Designing a nanobody against a bacterial haloacid dehalogenase-like hydrolase

The site on this bacterial haloacid dehalogenase-like hydrolase mixes helices bearing aromatic and acidic side chains with loops that offer glycine backbone. A binder has to cover nonpolar surface while leaving polar groups a partner or access to water.

Target sequence: MTTEEYDASVAEWVATAKHPRFNKLYSECVYQPMLEVLAYLRANGFKTFIVSGGGQDFMRVWAEEVYGIPPQQVVGTNSKTVFEIRDGKAVLVKTLDNLFIDDKGGKPVGIHRFIGRRPVMSFGNSDGDKAMLEYATVGNPLPSFGLIVHHTDAVREYAYDANPKSSGRLVDALADAPKRGWVVVDMAKEWNTVFKK

Starting nanobody sequence: QVQLQESGGGLVQPGGSLRLSCAASGSDESFFVMGWYRQAPGKQRELVAAIVGDRGTYYADSVKGRFTISRDNAKNTVYLQMNSLKPEDTAVYYCTARGPFSSGDYWGQGTQVTVSS

In silico complex, binder last:
Amino acid sequence: MTTEEYDASVAEWVATAKHPRFNKLYSECVYQPMLEVLAYLRANGFKTFIVSGGGQDFMRVWAEEVYGIPPQQVVGTNSKTVFEIRDGKAVLVKTLDNLFIDDKGGKPVGIHRFIGRRPVMSFGNSDGDKAMLEYATVGNPLPSFGLIVHHTDAVREYAYDANPKSSGRLVDALADAPKRGWVVVDMAKEWNTVFKK
Amino acid sequence: QVQLQESGGGLVQPGGSLRLSCAASGSDESFFVMGWYRQAPGKQRELVAAIVGDRGTYYADSVKGRFTISRDNAKNTVYLQMNSLKPEDTAVYYCTARGPFSSGDYWGQGTQVTVSS
């Protein structure tokens, strides 16, 4: 499958697929307060990035429209592509070779590899984000900030710590937040709107 | 909590057909990619077929034209229709699924397919 064929499949899926629990398009299941934070940071001269365990090529199709984050500022799990000429056209073909998993300890590695700068702010919501929060805040010679979004609003979204119904777990990062000075945001108490309207 | 349950494996003669099914349970989210890997004794696990979104399909060269992948999103189920089976198709077949934001795949326990006279 070429990258262009893959991108077309992603675009189609994002436009039509709905989250089973919320009955919304997945693109509509974004956290409104986080969109506001990203816009504020960019207005104040910060470059904003996605560093996620999710598929890099998947997220690059829609991240700019949804989050204002261009594809070159998206880091995720990725694999080798191979250059080919097919029917007189230059294409990239996706493979399964040389998988890079951008999760847990892989997130700081991905940041160095693909961005090339230590971050000064990190926002996470699971134990997969702990190393990234540490990379931004522990031993940084610059002022730095770490924030954890704690999913506590079971009425409007998932509530999970150790026993998630979806792909999130938050135990070790939450336990370490006091000693690291990370801010923990409680969704149930602090957010008026969970999803983008 | 996500569990993938394969079914439809078995013994079949060369040239025969089987249909594998894989139902996903224990998740409140849809899977963007679902697929099938296989592993024959003494060989590395290989990707056989995948469905990306609703219509994007991939097939290994060795099964192209003989196997068809499809999915039923309402049931969170992926199917592999295997026609014109050959002895070299003998393997344990594993279902996989990946959510849109997961860093890894979920895997089933596997189902045996044996193609023999």
């Amino acid at each position: 499958m070429t990258t262009e064929e893959y991108d077309a499949s992603v675009a189609e899926w994002v436009a039509t697929a709905k989250h089973p629990r919320f009955n919304k398009l997945y693109s509509e299941c974004v956290y409104q307060p986080m969109l506001e934070v990203l816009a504020y940071l960019r207005a104040n001269g910060f470059k904003t990035f996605i560093v996620s365990g999710g598929g890099q090529d998947f997220m690059r199709v829609w991240a700019e429209e949804v989050y204002g984050i261009p594809p070159q500022q998206v880091v995720g799990t990725n694999s080798k592509t191979v250059f080919e000429i097919r029917d007189g056209k230059a294409v990239l073909v996706k493979t399964l070779d040389n998988l890079f998993i951008d999760d847990k300890g892989g997130k700081p590695v991905g940041i160095h590899r693909f961005i090339g700068r230590r971050p000064v702010m990190s926002f996470g919501n699971s134990d997969g984000d702990k190393a990234m929060l540490e990379y931004a805040t522990v031993g940084n010679p610059l002022p730095s900030f770490g924030l954890i979004v704690h999913h506590t609003d079971a009425v409007r979204e998932y509530a999970y710590d150790a026993n998630p119904k979806s792909s999130g777990r938050l135990v070790d990062a939450l336990a370490d937040a006091p000693k690291r000075g990370w801010v923990v945001v409680d969704m149930a108490k602090e957010w008026n709107t969970v999803f983008k309207k | 909590q996500v569990q993938l349950q394969e079914s439809g494996g078995g013994l079949v003669q060369p040239g025969g057909s089987l249909r594998l099914s894989c139902a996903a349970s224990g998740s409140d989210e849809s899977f963007f990619v679902m697929g099938w890997y296989r592993q024959a004794p003494g060989k590395q696990r290989e990707l056989v077929a995948a469905i990306v979104g609703d219509r994007g399909t991939y097939y290994a060269d060795s099964v192209k034209g003989r196997f068809t992948i499809s999915r039923d999103n309402a049931k969170n189920t992926v199917y592999l229709q295997m026609n014109s089976l050959k002895p070299e198709d003998t393997a344990v077949y594993y279902c996989t699924a990946r959510g849109p934001f997961s860093s890894g795949d979920y895997w089933g326990q596997g189902t045996q397919v044996t193609v023999s006279s």

Every structure and every effect on binding here is a computational judgement from a predicted interface, not a measurement. Numbering runs sequentially along each chain, rather than by an antibody scheme. Each candidate is made from the baseline, the best design so far, beginning with a nanobody that has no reliable predicted placement on the target.

1. Can a candidate with G53D and G56P in CDR2 and Y106F in CDR3 out-bind the baseline? Result: No, it is predicted to fall short. The mutations restrict two flexible backbone positions, add a charge and remove a hydroxyl. Neither design is placed reliably, so contacts cannot explain the difference. The starting design remains the baseline.

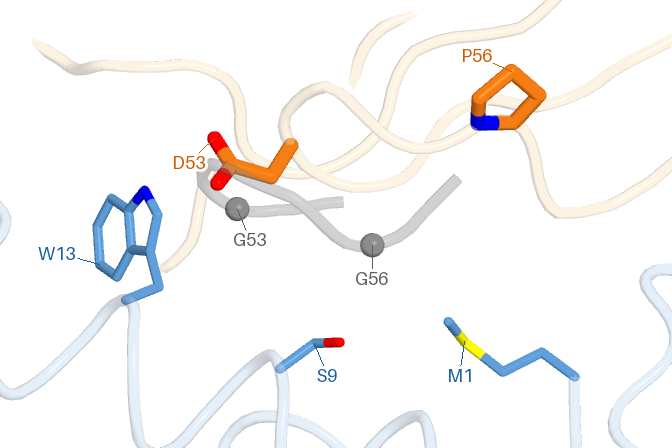
G53D and G56P near target Met1, Ser9 and Trp13, with old side chains gray, new ones orange and target residues blue. The close-ups each come from a single predicted structure, whose polar contacts are dashed; a bond that most other predictions lack is treated as absent in the text.

2. Is complex formation favoured or disfavoured by S30P in CDR1? Result: Favoured, in the prediction. The nanobody now takes a defined position, with its Pro30 against target Trp13, Pro20 and Tyr26. Proline's nonpolar ring probably suits these rings better than serine's hydroxyl does, and it may also steady the loop. S30P is carried forward.

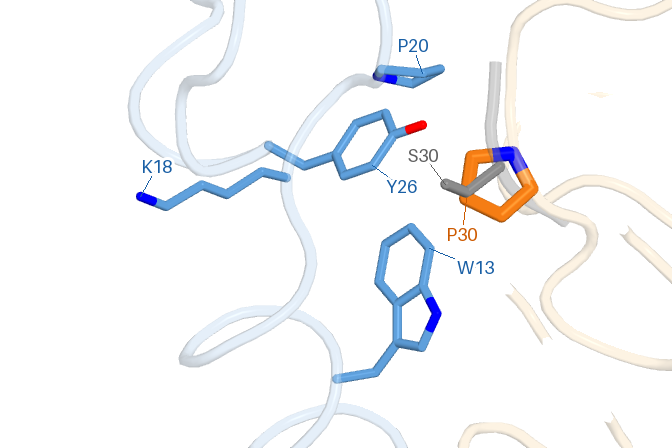
S30P beside target Trp13, Lys18, Pro20 and Tyr26.

3. Do P30V in CDR1, V52I in CDR2 and S103D in CDR3 improve, impair or maintain binding? Result: They likely impair predicted binding and are dropped. In the baseline, binder Pro30 meets the target's rings, Val52 rests on target Met1 and Tyr6, and Ser103 hydrogen-bonds to target Asp103 and the Gly53 backbone. The candidate has no dependable placement. Repulsion between the two aspartates is plausible, but no mutation is isolated.

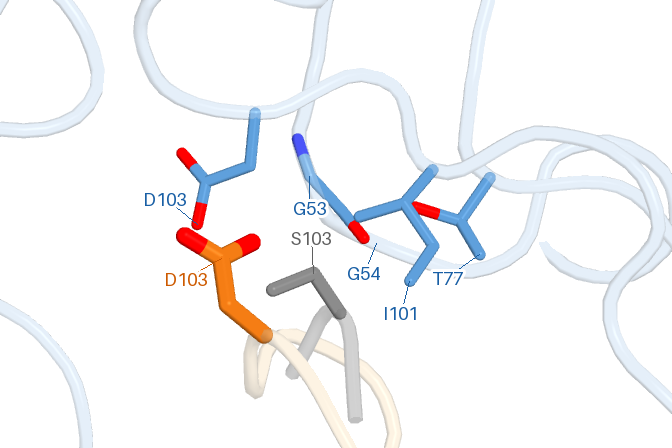
S103D laid onto the baseline's pose, near target Gly53, Thr77, Ile101 and Asp103.

4. Can a candidate with F32Y in CDR1 and T57L in CDR2 out-bind the baseline? Result: No, its computed binding falls short, and the baseline stands. Binder Phe32 nestles among target Tyr6, Ser9, Val10, Trp13 and Phe58, whereas binder Thr57 only grazes target Met1. After mutation the docking is uncertain. An added hydroxyl may fit that largely nonpolar pocket poorly, though T57L could contribute.

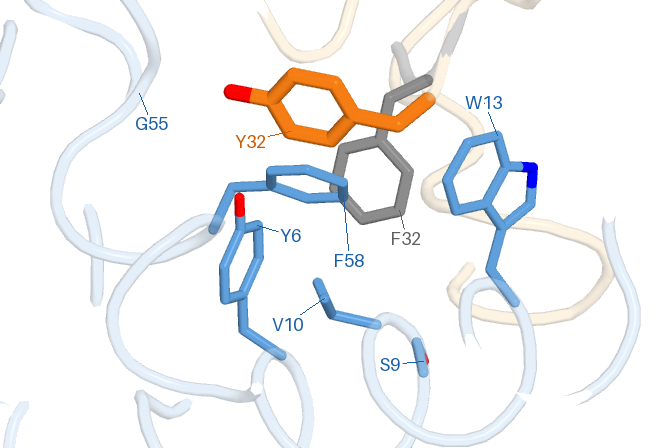
F32Y among target Tyr6, Ser9, Val10, Trp13 and Phe58.

5. Is complex formation favoured or disfavoured by D28T and P30R in CDR1? Result: Neither; predicted formation is about the same, so the baseline stays. Binder position 28 trades a hydrogen bond to target Tyr158 for packing against Pro164. Binder Arg30 keeps contact with target Trp13, meets Ala17 in place of Pro20 and makes a backbone hydrogen bond to Tyr26. These gains and losses may cancel.

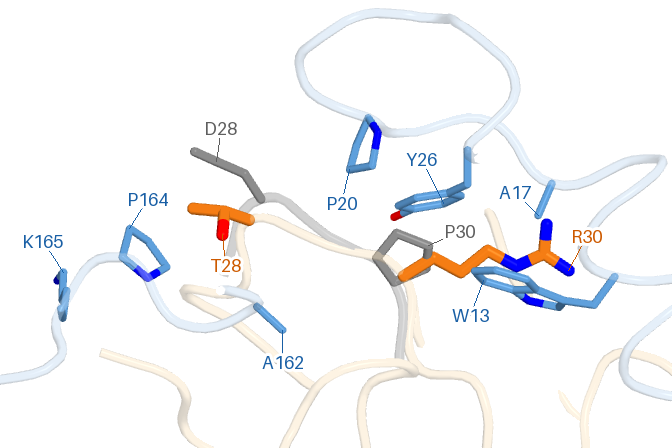
P30R and D28T with target Trp13, Ala17, Pro20, Tyr26 and Pro164.

6. Do G26S in CDR1 and S103R in CDR3 improve, impair or maintain binding? Result: They are predicted to impair it greatly and are discarded. Binder Gly26 only brushes target Lys165, while binder Ser103 bonds to target Gly53 and Asp103. No convincing complex emerges for the candidate. Arginine complements aspartate in charge but may be too large here, although G26S is not ruled out.

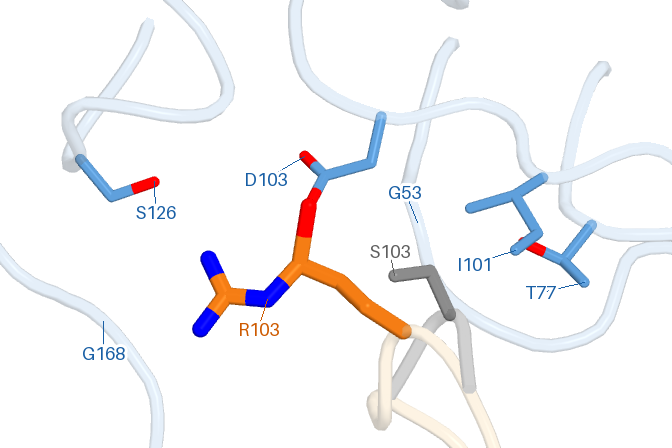
S103R near target Gly53, Thr77, Ile101 and Asp103.

7. Can a candidate with E29M and F32W in CDR1 and G104L in CDR3 out-bind the baseline? Result: No, it falls far short in the prediction and is set aside. Binder Glu29 makes only glancing contacts and Gly104 no steady ones, whereas Phe32 is closely surrounded. The candidate cannot be placed with confidence. Tryptophan may overfill the pocket, or leucine may distort CDR3.

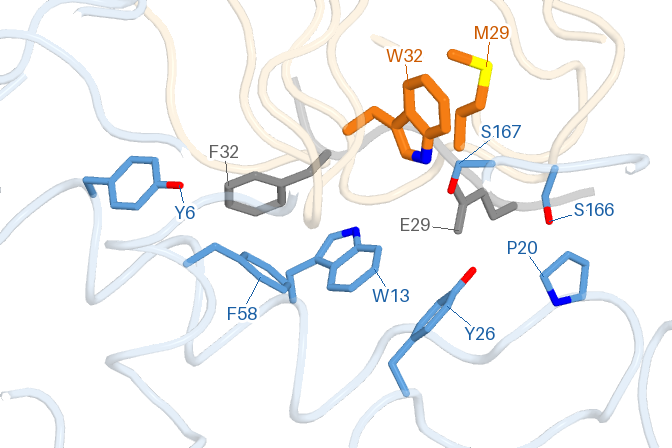
F32W and E29M laid onto the baseline's pose, with target Tyr6, Trp13, Tyr26, Phe58 and Ser166.

8. Is complex formation favoured or disfavoured by D28F in CDR1? Result: Strongly disfavoured, as modelled, so aspartate stays. Binder Asp28 touches and hydrogen-bonds to target Tyr158, and with phenylalanine the complex becomes ill defined. Candidate 5 gives up that bond without an overall penalty, so the bulky nonpolar ring is the likelier problem.

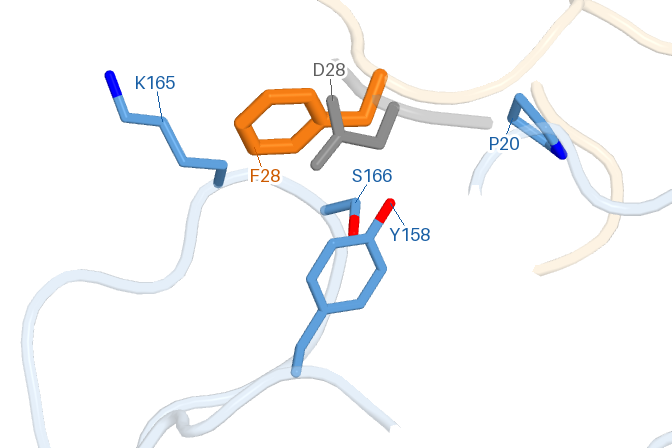
D28F near target Pro20, Tyr158, Lys165 and Ser166.

9. Do D54P in CDR2 and S103P in CDR3 improve, impair or maintain binding? Result: They likely improve predicted binding, and both join the baseline. Where binder Asp54 skims target Trp13 and Thr16, Pro54 lies against Ser9, Glu12 and Trp13 of that helix. Binder Pro103 loses serine's hydrogen bonds but still meets target Gly53 and Asp103. Elsewhere, binder Val52 gains a backbone hydrogen bond to target Ser9, while binder Asp28 loses its bond to target Tyr158 and binder Pro30 leaves target Pro20. Closer packing and stiffer loops may outweigh the losses, but neither proline earns the credit alone.

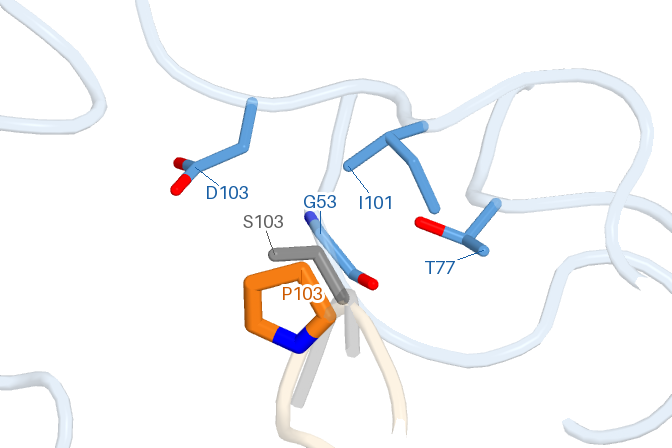
S103P beside target Gly53, Thr77, Ile101 and Asp103.

10. Can a candidate with F32Y in CDR1 and G56S in CDR2 out-bind the baseline? Result: No, it is expected to fall far short and is not kept. Binder Phe32 fills its pocket and Gly56 lightly touches target Met1 and Ser9, but the candidate finds no reliable position. A second setback with tyrosine casts suspicion on its hydroxyl, though again it has a companion mutation.

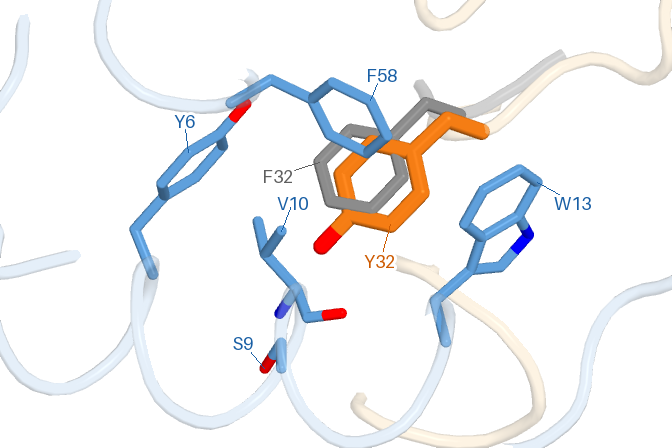
F32Y with target Tyr6, Ser9, Val10, Trp13 and Phe58.

11. Is complex formation favoured or disfavoured by G99S in CDR3? Result: Favoured, by computation, and G99S is kept. Neither glycine nor serine contacts the target steadily. However, binder Phe101 leaves target Trp62 and takes over from binder Pro100 against target Trp13, and binder Tyr37 loses a hydrogen bond to target Asp97. Serine probably acts indirectly by reshaping the loop.

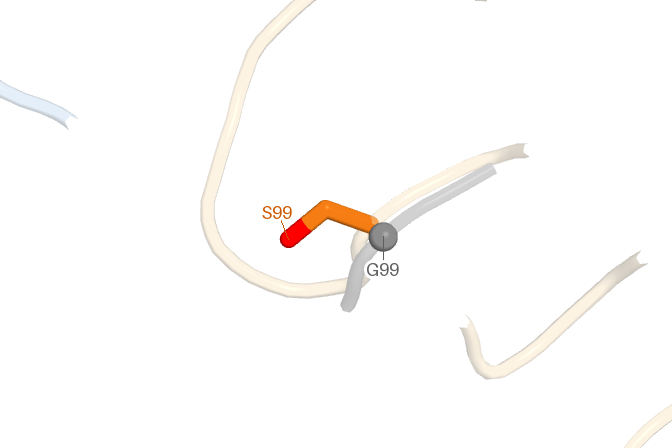
G99S, with no target residue close enough to be drawn.

12. Do E29D in CDR1, G56L in CDR2 and D105E in CDR3 improve, impair or maintain binding? Result: They likely improve modelled binding, and all are carried forward. Binder Leu56 covers target Met1, Glu5 and Ser9, a surface glycine hardly reaches. Binder Asp29 gives up glutamate's hydrogen bonds to target Ser167, and binder Glu105 loses a faint contact with target Asn98. Binder Pro103 gains target Ile101, while binder Pro54 leaves target Ser9. Leucine's added packing is a plausible cause, but it is not tested alone.

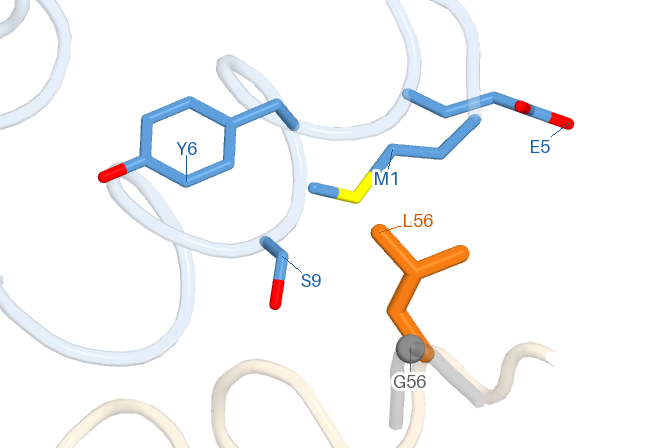
G56L beside target Met1, Glu5, Tyr6 and Ser9.

13. Can a candidate with F32V in CDR1, L56N in CDR2 and F101V in CDR3 out-bind the baseline? Result: No, predicted binding falls far short, and the baseline holds. The mutations shrink the binder's pocket-filling Phe32, make position 56 polar and remove the ring resting on target Trp13, Tyr26 and Phe58. No trustworthy placement remains, probably because so much nonpolar surface goes at once.

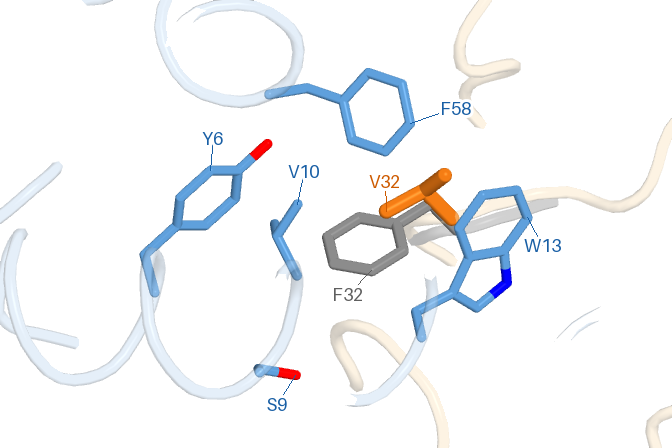
F32V among target Tyr6, Ser9, Val10, Trp13 and Phe58.

14. Is complex formation favoured or disfavoured by D29E and F32V in CDR1 with P54F in CDR2? Result: Strongly disfavoured in the prediction, so none is kept. Binder Val32 still reaches target Trp13 and Phe58 but loses Tyr6, Ser9 and Val10. Binder Phe54 retains proline's partners, and binder Glu29 merely grazes target Ser166 and Ser167. An underfilled pocket is the most plausible explanation, though the other mutations may contribute.

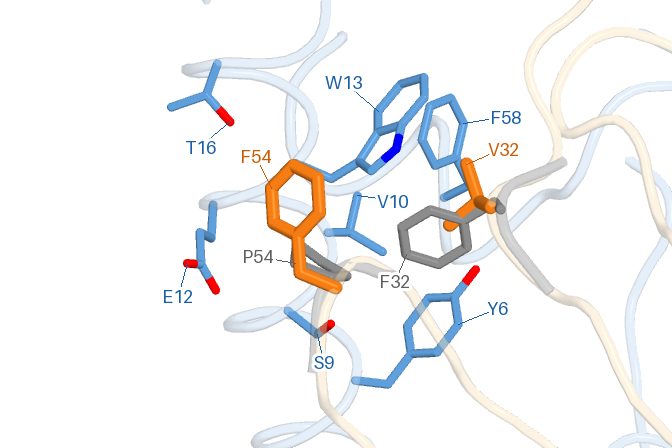
F32V and P54F with target Tyr6, Ser9, Val10, Glu12, Trp13 and Phe58.

15. Does F101Y in CDR3 improve, impair or maintain binding? Result: It likely maintains predicted binding, and the baseline is unchanged. Binder Tyr101 keeps target Tyr26 and Phe58 but loses Trp13. Binder Arg71 now meets that tryptophan and binder Asp29 hydrogen-bonds to target Tyr26, which may compensate.

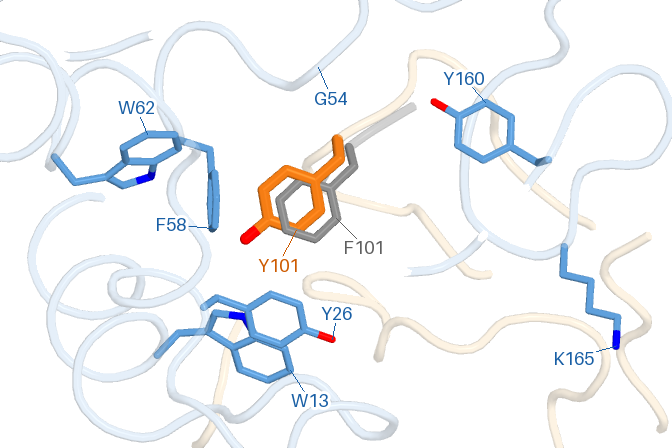
F101Y near target Trp13, Tyr26, Phe58 and Trp62.

The best design is candidate 12, carrying E29D, S30P, D54P, G56L, G99S, S103P and D105E. Its predicted binding is far better than the starting design's, with moderate confidence in the interface.

Final sequence: QVQLQESGGGLVQPGGSLRLSCAASGSDDPFFVMGWYRQAPGKQRELVAAIVGPRLTYYADSVKGRFTISRDNAKNTVYLQMNSLKPEDTAVYYCTARSPFSPGEYWGQGTQVTVSS

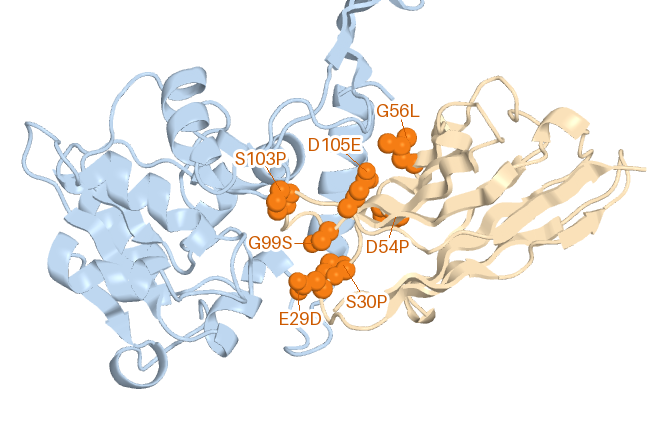
The final complex, with the target pale blue, the binder pale orange and side chains that differ from the start as orange spheres.

The predictions favour a binder that covers target Trp13, Tyr26 and Phe58 with rings: phenylalanine at binder position 32, phenylalanine or tyrosine at 101, and proline at 30, where arginine is also tolerated alongside D28T. Binder Val52, Pro54 and Leu56 extend nonpolar packing along the target's N-terminal stretch, compact Pro103 fits beside target Asp103, and binder Ser99 seems to support CDR3. Polar links complete the interface: binder Arg55 forms a salt bridge with target Glu12, and binder Arg98 and Pro100 hydrogen-bond to the backbones of target Leu96 and Gly55, respectively.

The predictions argue against phenylalanine at binder position 28. Less firmly, because these mutations come in combinations, they also disfavour shrinking, enlarging or hydroxylating Phe32, and placing a charged side chain at binder position 103.